User: The target is Activator of Hsp90 ATPase homologue 1/2-like C-terminal domain-containing protein, from Alphaproteobacteria.

Target sequence: MSQILNLNLEEFYPHPLERVWQALTDPAAISEWLMPCDFQPVVGHKFTIRGNATENWRGFTHCEVLTLEAPTLMEWLWESTDIEEPTRVSFELQSFQGGTKLSLRHTGTTTRKDIESLSSGWPQKLRQLKELLFNLEC

Starting binder: DEGAKELYELLKRILKEIEKAWDELMDEVLEELKEINEDDDDDDDDFDELVEMLQLMHKFRNIFMEILYNLMEAFKEELQQQ

Model: Every structure here, and every gain, loss or neutral effect, is computed rather than measured.

User: The first round makes Asp23Ser, Lys34Thr and His58Asn in the binder. Asp23 rests on target Arg127, Lys34 grazes target Glu116 and Ser120, and His58 lies against target Leu9. Would this hurt the binder's grip?

Model: Yes, it is predicted to weaken binding, and the binder cannot be reliably placed. All three side chains shrink, possibly giving up useful packing, but their effects can't be separated.

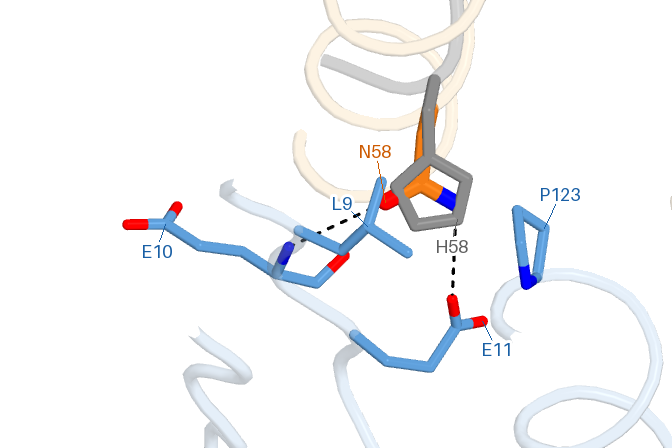
His58Asn near target Leu9, Glu10, Glu11 and Pro123, with the old side chain gray, the new one orange and target residues blue. Dashes in these pictures mark polar contacts in a single prediction; the discussion ignores those that don't recur across predictions.

User: Binder Asp44 hydrogen-bonds to target Arg112 through a backbone contact, and Arg61 forms a salt bridge with target Glu11. How would binding shift with Asp44Glu and Arg61Gln?

Model: It would likely weaken. No dependable complex emerges. Neutral glutamine cannot keep the salt bridge, a plausible cause, though the longer Glu44 may contribute.

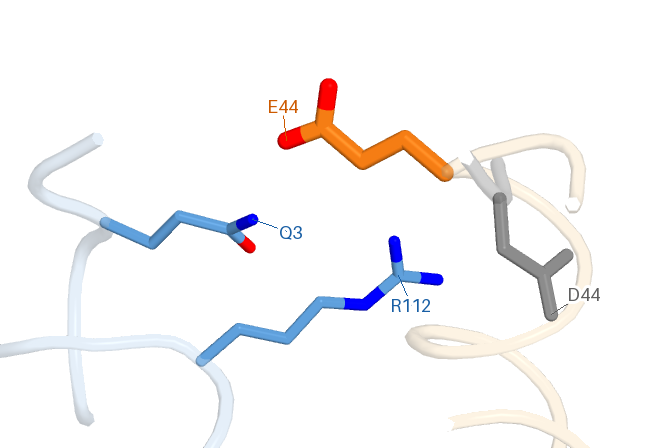
Asp44Glu beside target Gln3 and Arg112.

User: Binder Glu2 and Ala74 make no lasting target contact. Should I expect Glu2Lys and Ala74Lys to leave binding intact?

Model: Yes, predicted binding is about the same. Neither lysine engages the target, which probably explains it. The parent sequence stays unchanged.

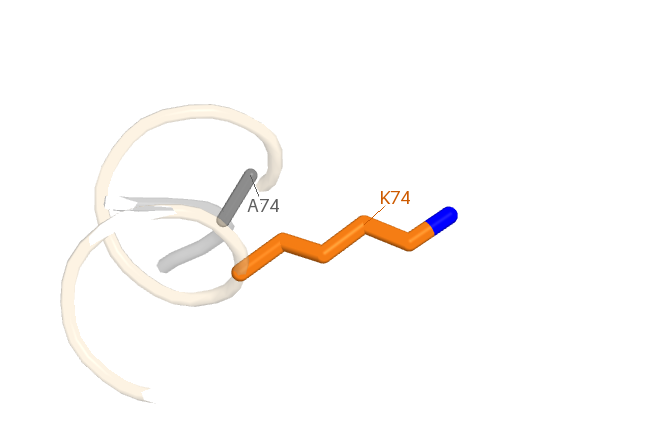
Ala74Lys, with no target residue close enough to draw.

User: Next come Lys16Ala, Glu19Asn and Leu54Val. Lys16 has no steady partner, Glu19 pairs with target Lys130 while near the like-charged target Glu11, and Leu54 brushes target Ser119. Is the effect on affinity positive, negative or null?

Model: Negative, by prediction, with the binder's placement uncertain. Losing the Lys130 salt bridge may outweigh any relief from repulsion, though the other mutations could matter too.

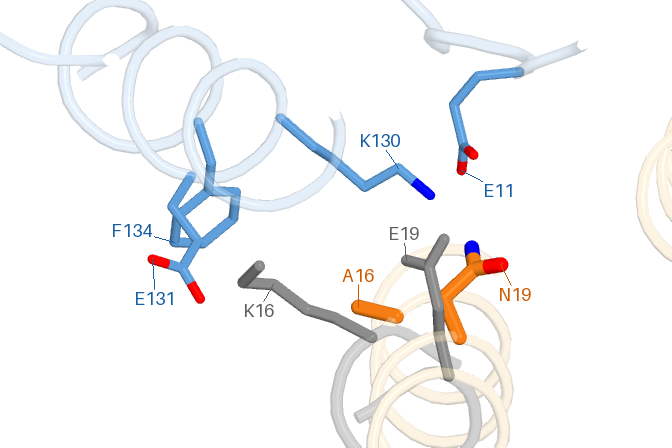
Glu19Asn and Lys16Ala with target Glu11, Lys130, Glu131 and Phe134.

User: Binder Phe47 lies against target Arg112 and Glu116. Gln55 hydrogen-bonds to the backbone of target Asn6 and touches target Leu7. Would Phe47His with Gln55Leu hurt?

Model: Yes, binding is expected to weaken, and no trustworthy arrangement appears. Histidine offers a smaller, more polar ring, and leucine's side chain cannot hydrogen-bond. Either could be responsible.

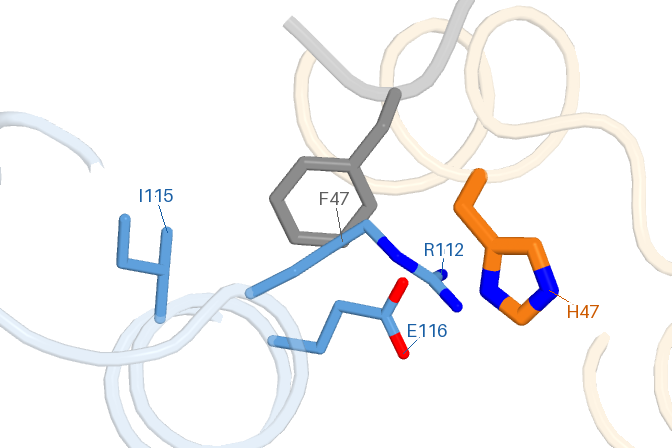
Phe47His among target Arg112, Ile115 and Glu116.

User: How would binding shift with Arg61Gln and Asn70Ile? Arg61 pairs with target Glu11, and Asn70 hydrogen-bonds to target Gln97.

Model: It would likely weaken, again without a settled binding mode. Both variants carrying Arg61Gln fare worse, which suggests its charge matters, although neither isolates it.

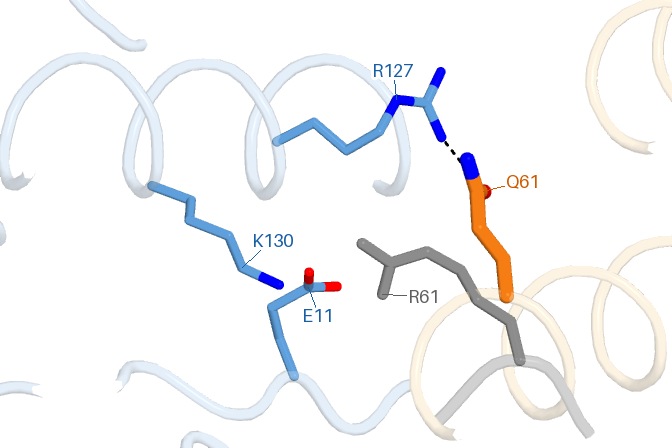
Arg61Gln with target Glu11, Arg127 and Lys130.

User: Binder Lys16 has no steady partner, Asp27 pairs with target Arg127, and Asn62 leans on target Glu10 and hydrogen-bonds to its backbone. Should I expect Lys16Arg, Asp27Asn and Asn62Leu to change binding?

Model: Yes, for the worse in the prediction, which leaves the docking unclear. Asn27 lacks the charge for a salt bridge, and Leu62 may be too bulky against the target's strand.

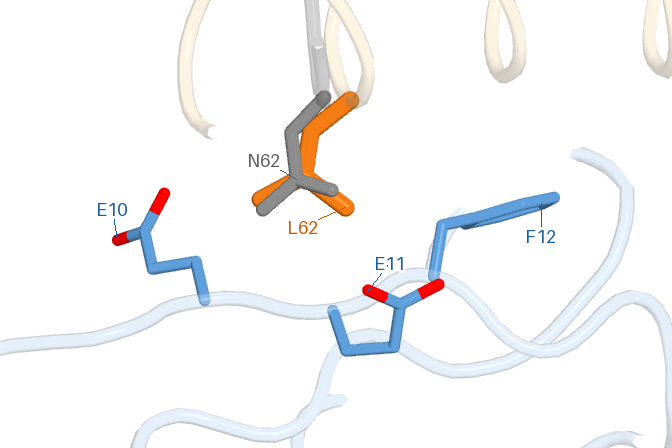
Asn62Leu facing target Glu10, Glu11 and Phe12.

User: Is the effect of Asp43Gln and Glu66Ala positive, negative or null? Asp43, in the binder's loop, skims target Arg112, and Glu66 rests on target Phe96.

Model: The computed effect is negative, with no reliable complex to inspect. Losing acidity near Arg112 or reach toward Phe96 could explain it.

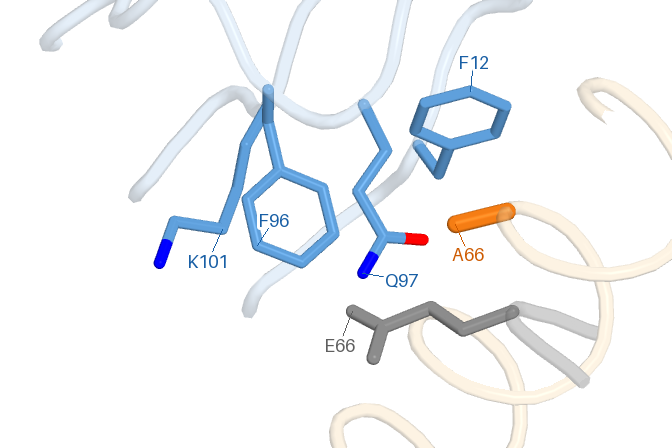
Glu66Ala near target Phe12, Phe96, Gln97 and Lys101.

User: Would Glu19Asn with Ile36Ala hurt? Glu19 bridges to target Lys130 near target Glu11, while Ile36 has no steady target contact.

Model: Yes, modelled binding weakens and the binder's position is uncertain. This second setback with Glu19Asn points toward the salt bridge, though Ile36Ala might loosen the binder's own fold.

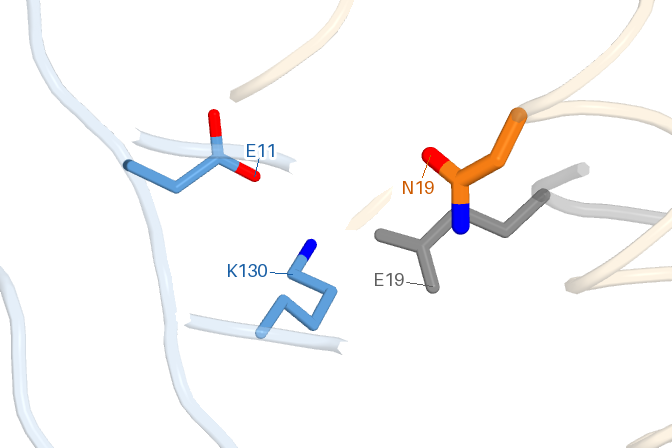
Glu19Asn with target Glu11 and Lys130.

User: How would binding shift with Asn62Ala alone? Asn62 touches target Glu10 and hydrogen-bonds to its backbone.

Model: It is predicted to strengthen greatly, and this becomes the parent sequence. Ala62 gives up the hydrogen bond but still touches Glu10. Binder Asn37 gains a hydrogen bond to target Arg112, while binder Phe47 and Met65 reach target Gln3 and Phe12, respectively. A small, helix-favoring residue probably lets the second helix seat better against the strand.

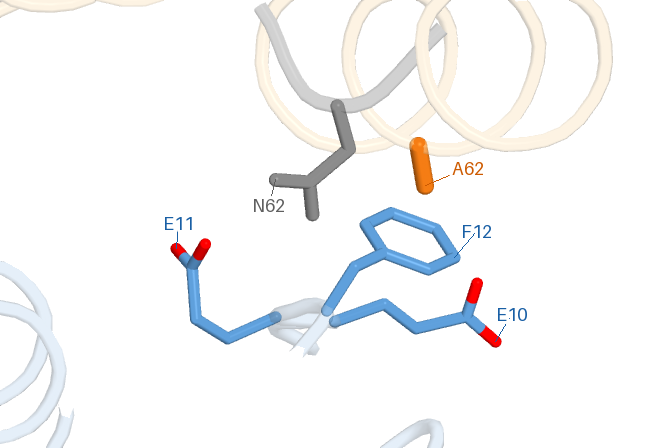
Asn62Ala facing target Glu10, Glu11 and Phe12.

User: Binder Glu66 now lies against target Phe12, near the like-charged target Glu10. Should I expect Glu66Gln to leave binding intact?

Model: No, predicted binding becomes much worse. Gln66 rests on target Phe96, and the new contacts of binder Phe47 and Met65 vanish. Removing a repulsion might seem helpful, so the contacts don't readily explain this. The acid may matter because target Lys101 is nearby.

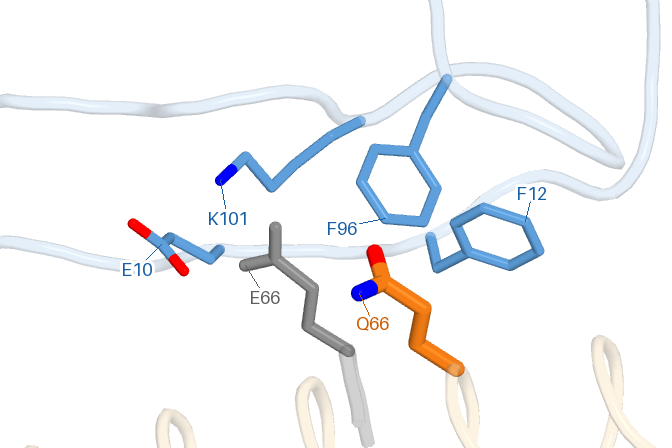
Glu66Gln among target Glu10, Phe12, Phe96 and Lys101.

User: Binder Phe47 nestles against target Gln3, Arg112 and Ile115. Is the effect of Phe47Leu positive, negative or null?

Model: Negative, as computed. Leu47 keeps Arg112 and meets target Glu116, but loses Gln3 and Ile115. Binder Glu19 also loses its salt bridge to target Lys130, which binder Asp23 picks up. The broad phenyl ring probably fills this site better, consistent with the histidine variant.

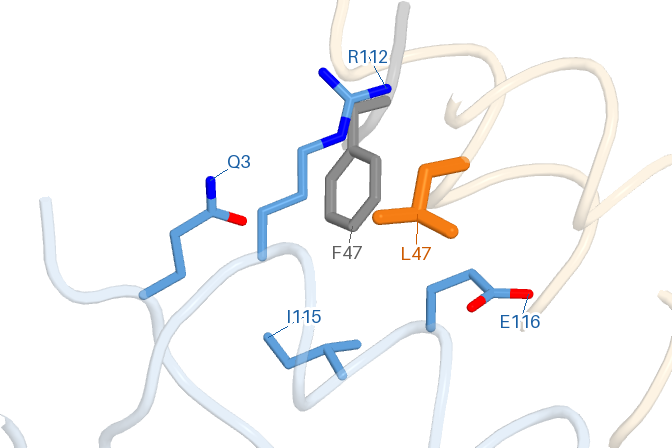
Phe47Leu among target Gln3, Arg112, Ile115 and Glu116.

User: Would Leu30Pro hurt? Leu30, in the binder's first helix, contacts target Ser119 and Ser120.

Model: Yes, binding is expected to weaken. Pro30 keeps only Ser120, and binder Leu33, Lys34 and Asn37 lose their contacts with target Glu116. Proline lacks the backbone hydrogen a helix needs, so it probably distorts this stretch.

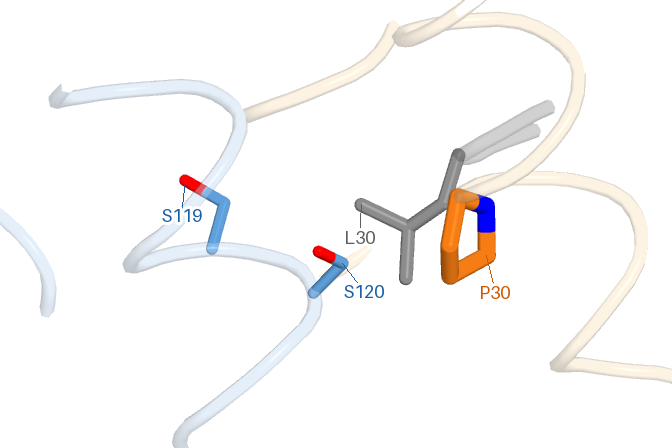
Leu30Pro beside target Ser119 and Ser120.

User: How would binding shift with Glu6Ile, Asn70Ile and Glu73Leu? Glu6 has no steady partner, Asn70 grazes target Phe96 and Gln97, and Glu73 rests on target Gln97 and Gly98.

Model: It would probably strengthen, and all three enter the parent sequence. Ile6 stays off the target. Ile70 settles against target Phe12, Phe96 and Gln97, and Leu73 against target Phe12, Pro14 and Gly98. Binder Lys12 also reaches target Phe134 and Glu137. Covering the hydrophobic patch around Phe12 is the likely benefit, though no mutation is isolated. Ile70's appearance here also strengthens the earlier suspicion of Arg61Gln.

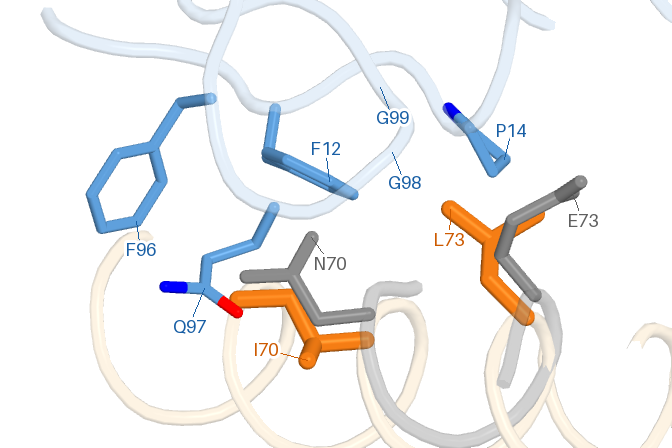
Glu73Leu and Asn70Ile near target Phe12, Pro14, Phe96, Gln97 and Gly98, with the old binder laid onto the new pose.

User: Binder Leu30 now touches target Ser120, and loop residue Asp42 skims target Arg112. Should I expect Leu30Ser and Asp42Val to change binding?

Model: Yes, for the better in the prediction, and both join the parent sequence. Ser30 keeps the Ser120 contact, while Val42 lies against Arg112 and makes a backbone hydrogen bond with it. Binder Asp27 gains a salt bridge to target Arg127. Better seating of the loop may help, though the credit can't be divided. Leucine seems dispensable at position 30, supporting a backbone explanation for proline's effect.

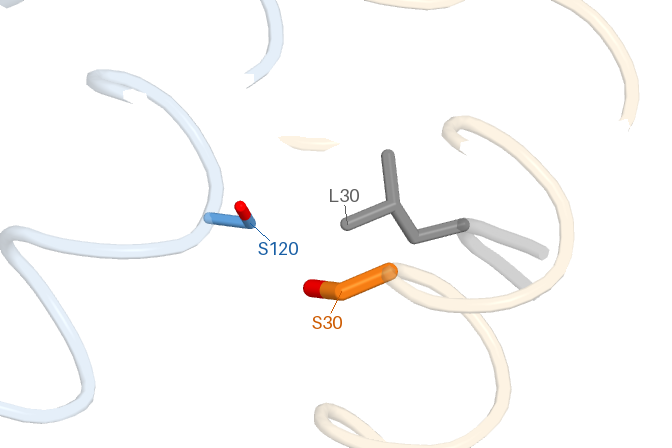
Leu30Ser beside target Ser120.

User: Is the effect of Lys16Ala, Asp43Ser and Ala62Val positive, negative or null? Lys16 now rests on target Phe134, Asp43 brushes target Arg112, and Ala62 lightly touches target Glu10.

Model: Strongly negative, by prediction. Ala16 loses Phe134, Ser43 still brushes Arg112, and Val62 presses on target Glu10 and Glu11. Binder Gln55 loses its hydrogen bond to target Asn6, and binder Glu66 its salt bridge to target Lys101. Branched valine may wedge the helix away from the strand.

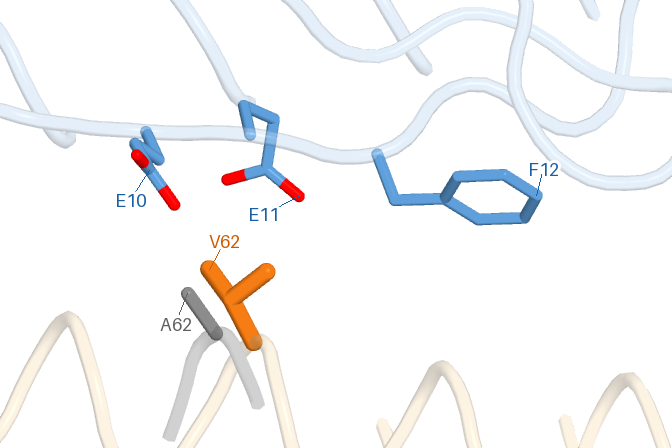
Ala62Val facing target Glu10, Glu11 and Phe12.

User: Would Glu38Asp, Ala62Val and Tyr69Glu hurt? Glu38 is near the like-charged target Glu55, Ala62 grazes target Glu10, and Tyr69 covers target Phe12, Pro14 and Phe134.

Model: Yes, modelled binding falls sharply. Asp38 remains near Glu55, and Val62 again meets target Glu10 and Glu11. Glu69 keeps Phe12 and Pro14 and pairs with target Lys130, but loses Phe134. A charge probably suits this hydrophobic patch poorly, though valine could account for the drop.

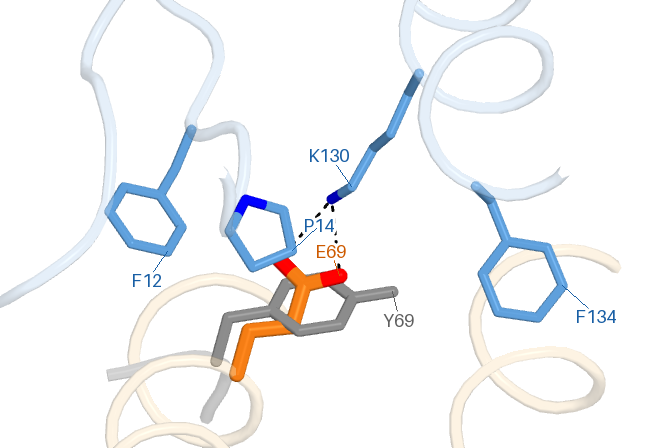
Tyr69Glu among target Phe12, Pro14, Lys130 and Phe134.

User: How would binding shift with just Asp43Ser and Ala62Val, at those light contacts with target Arg112 and Glu10?

Model: It would likely weaken greatly. Ser43 still skims Arg112, Val62 contacts target Glu10 and Glu11, and binder Gln55 again loses its bond to target Asn6. Valine is common to all three of these steep drops, making crowding at position 62 the leading explanation, though it never appears alone.

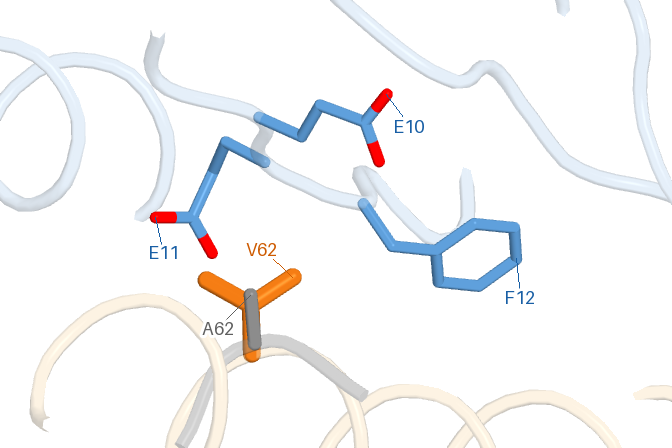
Ala62Val with target Glu10, Glu11 and Phe12.

User: Binder Asp23 pairs with target Arg127, Lys34 rests on target Glu116, and Leu73 contacts target Phe12, Pro14 and Gly98. Should I expect Asp23Glu, Lys34Thr and Leu73Ile to leave binding intact?

Model: Yes, predicted binding holds about steady, and the parent sequence is retained. Glu23 keeps the salt bridge, Ile73 keeps the same partners, and Thr34 only grazes target Asn56 and Glu116. Preserving the acid and the hydrophobic side chain seems sufficient.

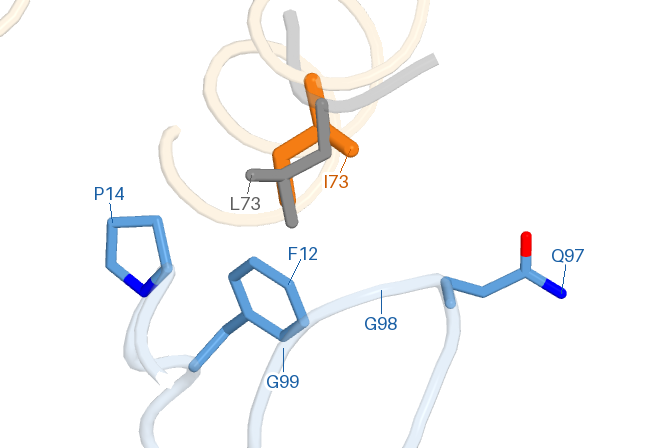
Leu73Ile near target Phe12, Pro14, Gln97, Gly98 and Gly99.

User: Which design is best overall, and what does this target want?

Model: The best carries Glu6Ile, Leu30Ser, Asp42Val, Asn62Ala, Asn70Ile and Glu73Leu. It is predicted to bind far better than the start, with a confidently modelled interface.

Final binder: DEGAKILYELLKRILKEIEKAWDELMDEVSEELKEINEDDDVDDDDFDELVEMLQLMHKFRAIFMEILYILMLAFKEELQQQ

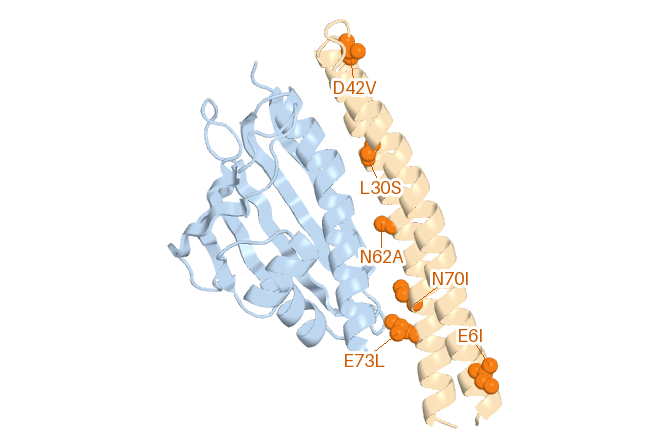
The final complex, with the target pale blue, the binder pale orange and side chains that differ from the start as orange spheres.

Model: Single mutations give the clearest guidance. The predictions favor small alanine at binder position 62 against target Glu10, glutamate at 66 near target Lys101, and phenylalanine at 47 against target Arg112 and Ile115.

Combined mutations suggest covering the target's Phe12 and Pro14 region with Tyr69, Ile70, and leucine or isoleucine at 73. They also favor Val42 beside target Arg112 together with Ser30, and Gln55 hydrogen-bonding to the target's backbone at Asn6. Charges should stay complementary: binder Glu19 for target Lys130, acids at 23 and 27 for target Arg127, and binder Arg61 for target Glu11.

The predictions argue against larger or branched residues at 62, proline at 30, a smaller side chain at 47, and neutralizing Glu66 or those other paired charges, even where a like charge sits nearby.